Substitutions in an antibody Fv against a bacterial KTSC domain-containing protein

The antibody covers a surface of this KTSC domain-containing protein made of loops, neighbouring strands and a little helix, where charged side chains mix with hydrophobic ones. All structures and binding changes described here come from computation, and none has been measured in the lab.

Target sequence: MPVQQIRGSSAIERVAYNPLSRELSVWFSGRRRYIYSDVPAEIYQSLCEAGSAGRFVNSAVRGRFDCRADPPRRRYPD

Starting Fv: VH: DVQLQESGPSLVKPSQTLSLTCSVTGDSITNGRSSWIRKFPGNRLEYMGFVNFEGKTEYNPSLKSRISITRDTSKNQYYLDLNSVTTEDTATYYCANRNLRYWGQGTLVTVSA VL: DIVLTQSPATLSVTPGNSVSLSCRASQSIEFFLHWYQQKSHESPRLLIKYAKTLASGIPSRFSGSGSGTDFTLSINSVETEDFGMYFCQQSYDYIRTFGGGTKLEIK

In silico complex, binder last:
């Protein structure tokens, strides 16, 4: 699964896209991964070409594709 | 398979609160948006709002002071509360998830004295 | 508020013929337009997502086209099970909106 490191953006550290599942992964600062479902490959291509990944996600991705996050990190039960 | 099922009363009196439950199987409500939609007599559909994977909500401005959408992740259920109903709230209420890919069968709620 | 206007309100067709249904948005919604079918006493069924992508399990006689403000759902060689209501829906805004619907009925 290809992962692209994002340079010049402190809000987003990396992105990855799985073309078979059509899932776009976005890693934000603080390392929480958001997974956007059923994203057309054209959106991923545009994200990779954007001058600011953070602005692109906020303007072209957020709210338009269903989203989930990685499960919360497990805390020790005791 | 993903299945959604609405439950709650079919008759509500004016000025009361309409309360519905959506029970979800085959998918976790933390995997996306959990939405409520209603269909009025005459086939008009209205998107009411959602609770998202983080528990944040957004509501249709036409309903903003009357609507509350909440969830219980341990039961994999989410809920609609619509306050101060009138006869104009008579509609079939649907829950839906996965960007409106999967819908419940709908439940008719009649608001009548 | 993004308004979706569907036309015609009612479309009568003989099975075997082809039809096109229109959905017009009050502002550009790019390709964030989806089509649903709803038959009597059923919940909506997704047909087309993102203007032109056929949803899983939907027959190829359905197709979608358009972008921006003007969108079309086409049904090639209408079958008797295709009669019912058709709605467009936008996902450009957080709060989705639906068109008023087109009733497809037998001529």
């Amino acid at each position: 699964m290809p992962v692209q490191q994002i340079r010049g953006s402190s809000a987003i550290e990396r992105v990855a896209y799985n073309p078979l599942s059509r899932e776009l992964s976005v890693w934000f600062s603080g390392r929480r991964r958001y997974i956007y479902s059923d994203v057309p490959a054209e959106i991923y291509q545009s994200l990779c070409e954007a001058g600011s990944a953070g602005r692109f996600v906020n303007s072209a991705v957020r709210g338009r594709f269903d989203c989930r996050a990685d499960p919360p990190r497990r805390r020790y039960p005791d | 398979d993903v299945q959604l099922q609405e439950s709650g009363p079919s008759l509500v009196k004016p000025s009361q609160t309409l309360s519905l439950t959506c029970s979800v199987t085959g998918d976790s409500i933390t995997n996306g948006r959990s939405s409520w939609i209603r269909k009025f007599p005459g086939n008009r559909l209205e998107y009411m709002g959602f609770v998202n994977f983080e528990g944040k909500t957004e509501y249709n401005p036409s309903l903003k002071s009357r609507i509350s959408i909440t969830r219980d992740t341990s039961k994999n259920q989410y809920y609609l509360d619509l306050n101060s109903v009138t006869t104009e709230d008579t509609a079939t209420y649907y829950c839906a998830n996965r960007n409106l890919r999967y819908w419940g069968q709908g439940t008719l709620v009649t608001v009548s004295a | 508020d993004i308004v979706l206007t569907q036309s015609p309100a009612t479309l009568s067709v003989t099975p075997g013929n082809s039809v096109s249904l229109s959905c017009r948005a009050s502002q550009s919604i790019e390709f964030f337009l989806h089509w649903y079918q709803q038959k009597s006493h059923e919940s909506p069924r997704l047909l087309i997502k993102y203007a032109k992508t056929l949803a899983s399990g939907i027959p190829s006689r359905f197709s979608g086209s358009g972008s921006g403000t003007d969108f079309t759902l086409s049904i090639n060689s209408v079958e008797t099970e295709d009669f019912g209501m058709y709605f467009c829906q936008q996902s450009y805004d957080y709060i989705r909106t639906f068109g008023g619907g087109t009733k497809l009925e037998i001529k």

Numbering runs sequentially along each chain. Antibody residues are marked heavy or light, and unmarked residues belong to the target. Each step modifies the reference, the best design so far, and is compared with it.

Step 1 combines heavy F53L with light F32M+Y50T. Heavy Phe53 in CDR-H2 rests against Tyr34, Cys67, Arg68 and Ala69. Light Phe32 in CDR-L1 touches Arg64 and Phe65, while light Tyr50 in CDR-L2 covers Pro40 and Phe65 and hydrogen-bonds to the Asp38 backbone. Note on this trio: predicted binding goes down sharply. No reliable pose emerges. Removing three aromatic rings plausibly costs too much packing, though their shares cannot be separated.

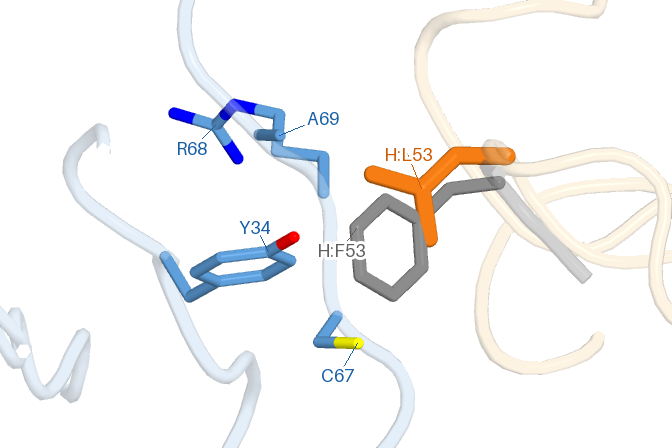
Heavy F53L beside Tyr34, Cys67, Arg68 and Ala69, with the old side chain gray, the new one orange and target residues blue. Each close-up shows one of several predicted models, with close polar atoms joined by dashes; a bond that most other predictions lack is treated as absent in the text.

Step 2 is light Y92E in CDR-L3, where the tyrosine lies against Arg64 and hydrogen-bonds to it through its own backbone. Per the model, Y92E probably impairs recognition of the target severely. The complex cannot be placed with confidence. Glutamate might seem a natural partner for arginine, but its charge apparently cannot replace a flat ring.

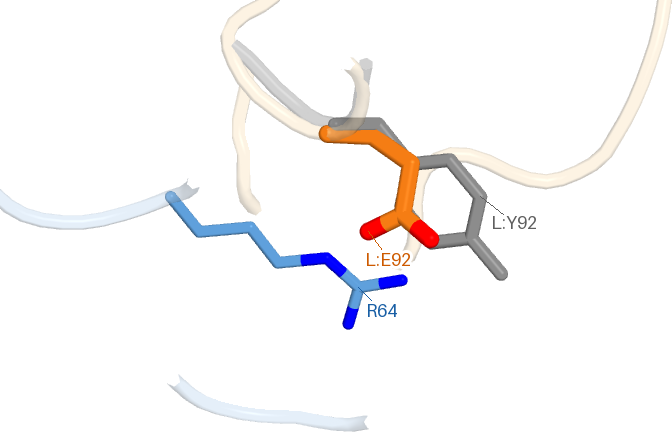
Light Y92E near Arg64, overlaid on the earlier pose.

Step 3 joins heavy R101K to light Y50F+Y94K. Heavy Arg101 in CDR-H3 has no lasting target contact, light Tyr50 meets Asp38, Pro40 and Phe65, and light Tyr94 in CDR-L3 touches Arg62 and Gly63. With these substitutions, the modelled association seems to improve, and the variant becomes the reference. Light Phe50 keeps its packing but loses the hydrogen bond, light Lys94 touches only Gly63, and heavy Lys101 stays out of contact. These contacts do not explain the gain.

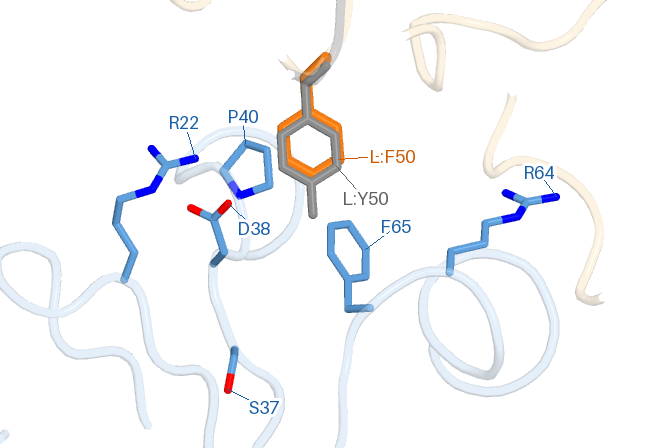
Light Y50F with nearby Asp38, Pro40 and Phe65.

Step 4 tries heavy N99Q with light F50W+S91L. Heavy Asn99 in CDR-H3 bonds through its backbone to Asp66, light Phe50 covers Pro40 and Phe65, and light Ser91 in CDR-L3 grazes Gly63 and Arg64. Note on this set: predicted binding goes down. Yet heavy Gln99 adds packing on Asp66 and a hydrogen bond to the Arg64 backbone, and light Trp50 adds one to the Asp38 backbone. Light Leu91 only brushes Arg64. Extra contacts are no guarantee, perhaps because larger side chains strain the fit.

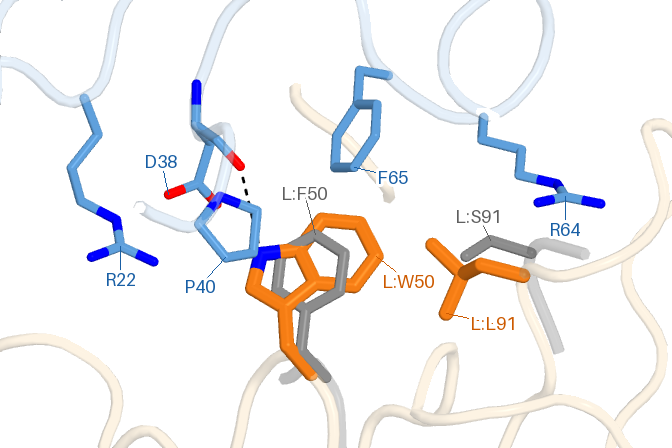
Light F50W+S91L near Asp38, Pro40, Arg64 and Phe65.

Step 5 makes heavy G32K and light S91Y+R96H. Heavy Gly32 in CDR-H1 skims Asp66 and Cys67, light Ser91 skims Gly63 and Arg64, and light Arg96 in CDR-L3 hydrogen-bonds to the Gly63 backbone. Per the model, the combination probably impairs recognition greatly. It yields no dependable pose. Crowding at the two small positions or the shorter reach of histidine could be responsible.

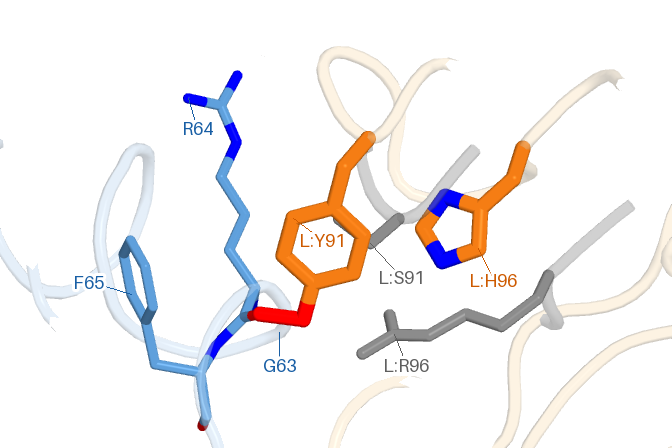
Light S91Y+R96H beside Gly63, Arg64 and Phe65.

Step 6 is heavy F53R+R98K with light R96I. Heavy Phe53 occupies the patch around Tyr34 and Cys67, heavy Arg98 in CDR-H3 sits near the similarly charged Arg68, and light Arg96 bonds to the Gly63 backbone. With these changes, the predicted association seems to deteriorate badly. The pose becomes uncertain. Arginine at heavy 53 would bring positive charge toward Arg68, and isoleucine's side chain cannot hydrogen-bond, so either may hurt.

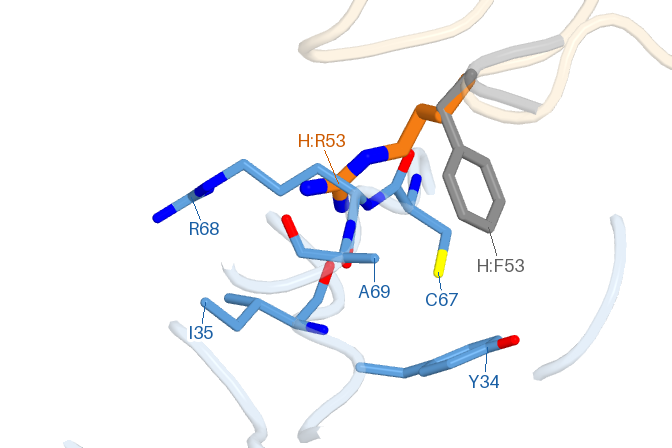
Heavy F53R near Tyr34, Cys67 and Arg68, overlaid on the earlier pose.

Step 7 pairs heavy F53W+R98K with light F50E, changing the ring against Tyr34 and Cys67, the charge near Arg68, and the ring over Pro40 and Phe65. Note on these substitutions: predicted binding falls steeply. No trustworthy arrangement is found. Tryptophan may be oversized, and glutamate would put negative charge on a hydrophobic patch next to Asp38, but neither is tested alone.

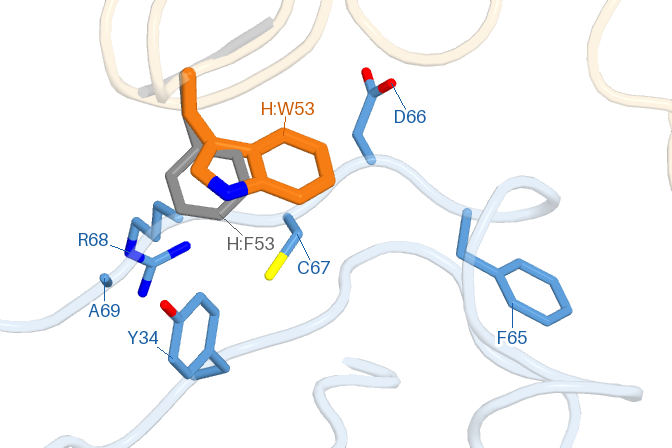
Heavy F53W among Tyr34, Cys67, Arg68 and Ala69.

Step 8 is light Y92W, replacing the ring that lies along Arg64. Per the model, Y92W probably leaves recognition intact, and the reference stays. Tryptophan keeps both the packing and the backbone hydrogen bond, suggesting that either aromatic face suits this arginine.

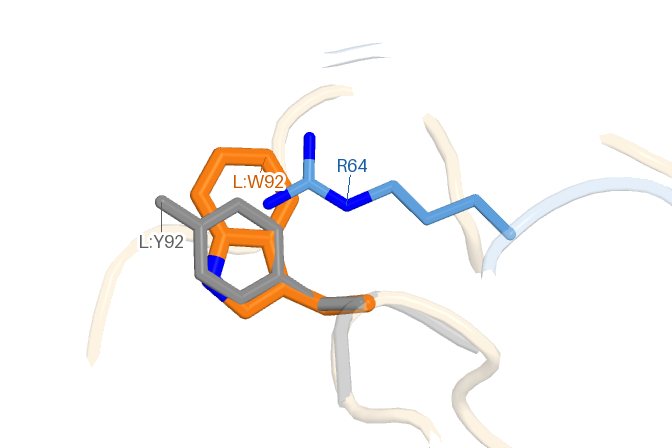
Light Y92W beside Arg64.

Step 9 makes light Y92Q at the same contact with Arg64. With Y92Q, the modelled association seems to deteriorate. Glutamine hydrogen-bonds to Arg64, but the packing and the bond from the antibody backbone disappear. Together with glutamate and tryptophan, this suggests that a ring serves better here than a polar partner.

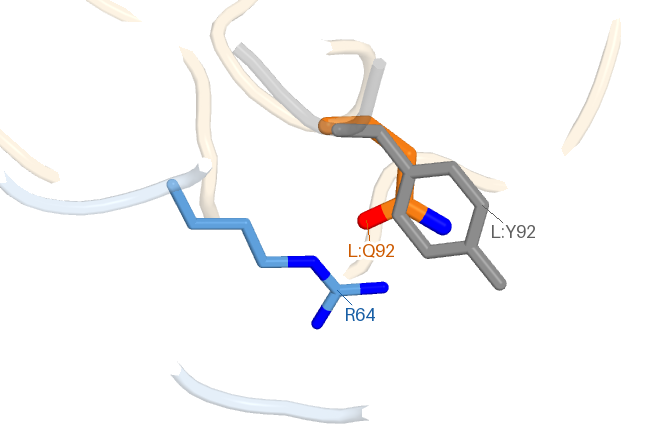
Light Y92Q beside Arg64.

Step 10 is light F50L, where phenylalanine covers Pro40 and Phe65. Note on F50L: predicted binding drops a long way. Leucine still touches both residues, so the contact partners alone do not explain the loss. Probably a branched side chain matches the proline and phenylalanine rings less well than a broad, flat one.

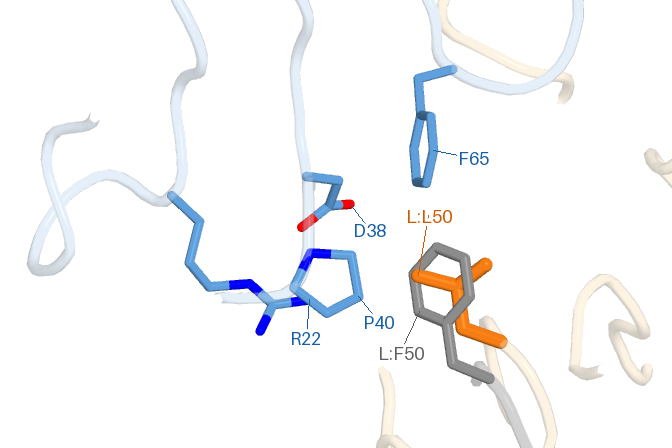
Light F50L with Arg22, Asp38, Pro40 and Phe65.

Step 11 tests heavy R98K alone, where the arginine lies close to Arg68. Per the model, R98K probably enhances recognition, and it enters the reference. Lysine lightly touches Asp66 and no longer approaches Arg68, so relief of charge repulsion is a likely reason. In steps 6 and 7, its companions presumably masked this benefit.

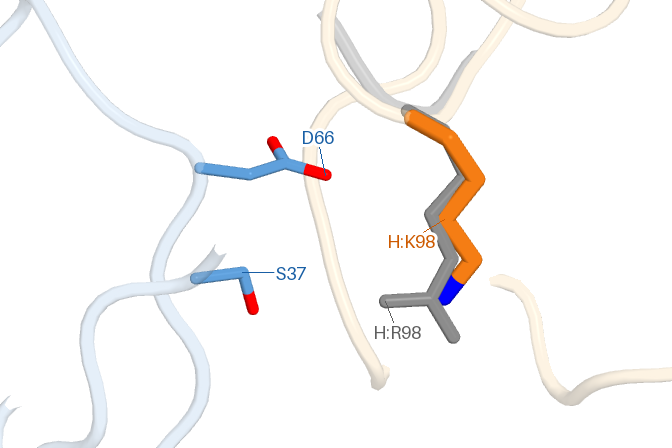
Heavy R98K near Ser37 and Asp66.

Step 12 is light A55V in CDR-L2, where alanine makes no stable target contact. With A55V, the predicted association seems to hold, and the reference is unchanged. Valine makes no stable contact either, which fits a position outside the interface.

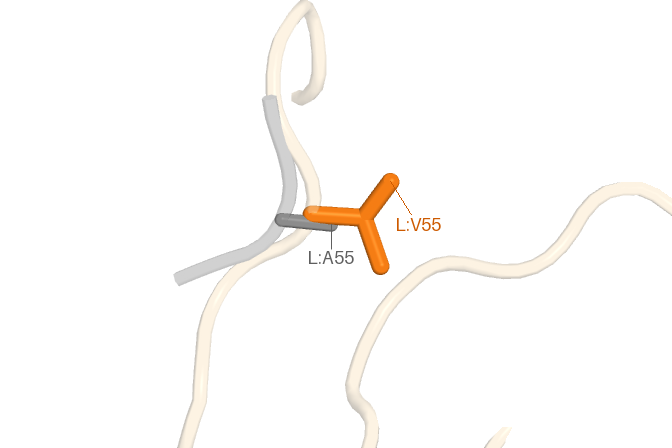
Light A55V, with no target residue close enough to draw.

Step 13 combines heavy G32D+F53L with light F50L. Heavy Gly32 borders Asp66 and Cys67, heavy Phe53 meets Tyr34 and its neighbours, and light Phe50 covers Pro40 and Phe65. Note on this combination: predicted binding goes far down. The model settles on no convincing pose. Light F50L was already very costly alone, so little can be inferred about the heavy substitutions.

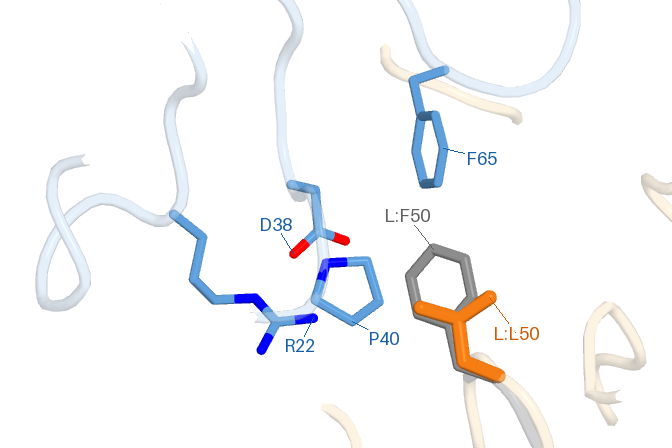
Light F50L near Pro40 and Phe65, overlaid on the earlier pose.

Step 14 is light F50G, again at the ring over Pro40 and Phe65. Per the model, F50G probably impairs recognition drastically. No reliable pose remains. Glycine has no side chain to cover the patch and may also loosen the loop.

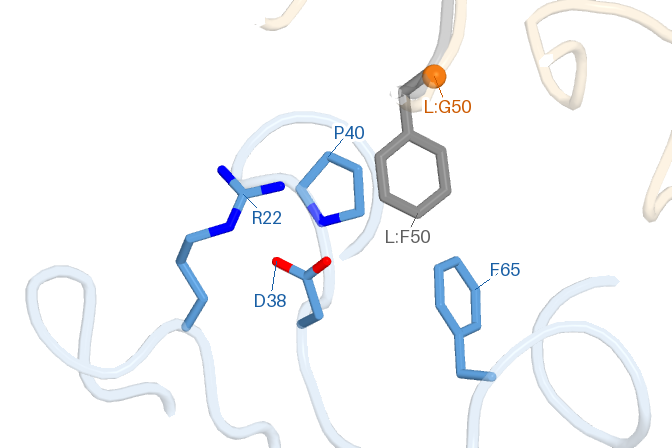
Light F50G near Pro40 and Phe65, overlaid on the earlier pose.

Step 15, light F50Y, returns the original residue to that Pro40 and Phe65 contact. With F50Y, the modelled association seems to hold, and the reference keeps phenylalanine. Tyrosine retains the packing and recovers the hydrogen bond to the Asp38 backbone. The ring thus appears to matter far more than the hydroxyl, and the gain in step 3 may owe more to the other substitutions.

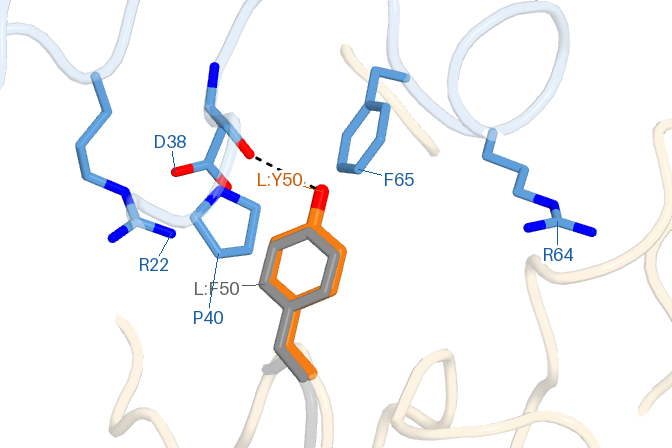
Light F50Y with Asp38, Pro40 and Phe65.

Step 16 makes heavy R33L+E54D and light A55V. In the reference, heavy Arg33 in CDR-H1 bonds through its backbone to Asp66, heavy Glu54 in CDR-H2 grazes Tyr34, and light Ala55 has no steady partner. Note on this set: predicted binding goes up, making it the new reference. Heavy Leu33 keeps the backbone bond and packs against Gly63, while heavy Asp54 forms a salt bridge with Arg62.

The surroundings shift too. Heavy Thr30 and heavy Phe53 now touch Tyr76, and heavy Gly32 pairs its backbone with that of Cys67. Packing is lost between heavy Phe53 and Arg68, light Lys49 and Asp38, and light Tyr92 and Arg64. Since light A55V was neutral alone, the heavy pair probably supplies the gain, perhaps by better complementing an arginine-rich loop.

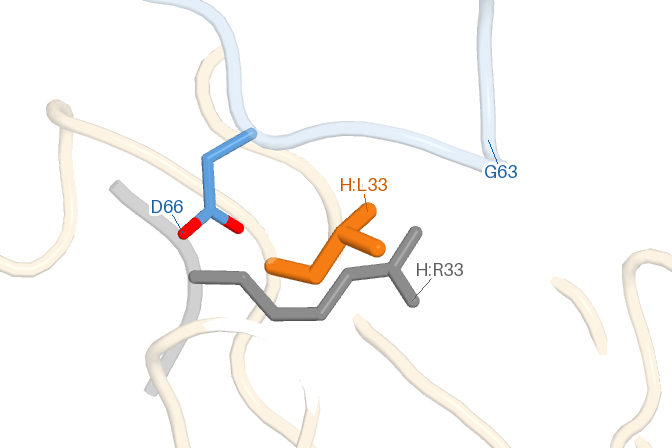
Heavy R33L beside Gly63 and Asp66.

Step 17 is heavy G32L+D54I with light F32L. Heavy Gly32 bonds to the Cys67 backbone, heavy Asp54 pairs with Arg62, and light Phe32 nestles against Ile43, Arg64 and Phe65. Per the model, these substitutions probably impair recognition heavily. The pose is no longer dependable. A crowded backbone, a missing salt bridge and a lost ring are all possible causes.

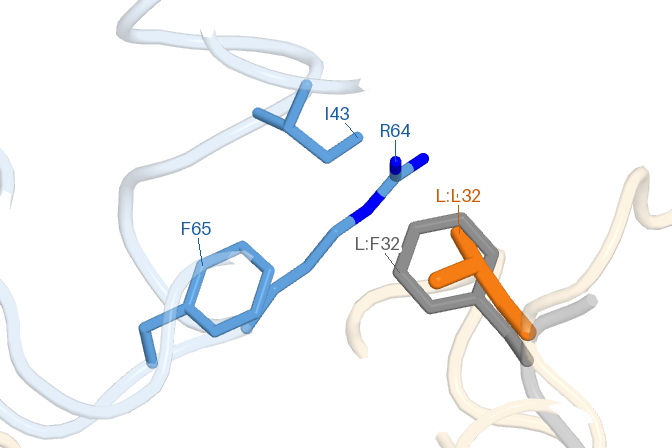
Light F32L near Ile43, Arg64 and Phe65.

Step 18 is heavy N99I, where asparagine now hydrogen-bonds to the Arg64 backbone. With N99I, the predicted association seems to deteriorate greatly. Isoleucine packs against Phe65 and Asp66 but loses that bond. The Tyr76 contacts also vanish, as does a bond from heavy framework Arg71 to the Pro77 backbone. The small polar side chain may help seat the whole heavy chain.

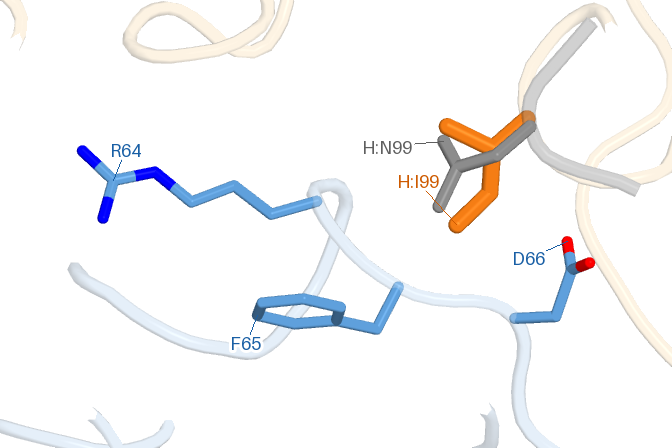
Heavy N99I beside Arg64, Phe65 and Asp66.

The best design overall comes from step 16. It carries heavy R33L+E54D+R98K+R101K and light Y50F+A55V+Y94K, has a confidently modelled interface, and is predicted to bind far better than the start.

Final Fv: VH: DVQLQESGPSLVKPSQTLSLTCSVTGDSITNGLSSWIRKFPGNRLEYMGFVNFDGKTEYNPSLKSRISITRDTSKNQYYLDLNSVTTEDTATYYCANKNLKYWGQGTLVTVSA VL: DIVLTQSPATLSVTPGNSVSLSCRASQSIEFFLHWYQQKSHESPRLLIKFAKTLVSGIPSRFSGSGSGTDFTLSINSVETEDFGMYFCQQSYDKIRTFGGGTKLEIK

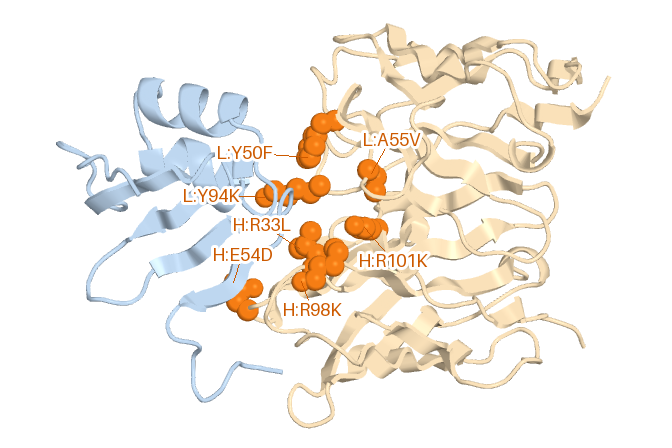
The final complex, with the target pale blue, the antibody pale orange and side chains that differ from the start as orange spheres.

For this target, the predictions favor aromatic rings around a hydrogen-bonded core. Pro40 and Phe65 want phenylalanine or tyrosine at light 50, and light 92 does best with tyrosine or tryptophan beside Arg64. Light Phe32 and heavy Phe53 also look worth keeping, although they were only changed in combinations. The exposed backbone from Gly63 to Cys67 is met by heavy Asn99, light Arg96 and the main chain of heavy Gly32 and heavy Leu33.

Among charges, the predictions favor lysine over arginine at heavy 98 and, less certainly, aspartate at heavy 54 facing Arg62. They argue against leucine or glycine at light 50, glutamate or glutamine at light 92, isoleucine at heavy 99, and probably any added bulk at heavy 32.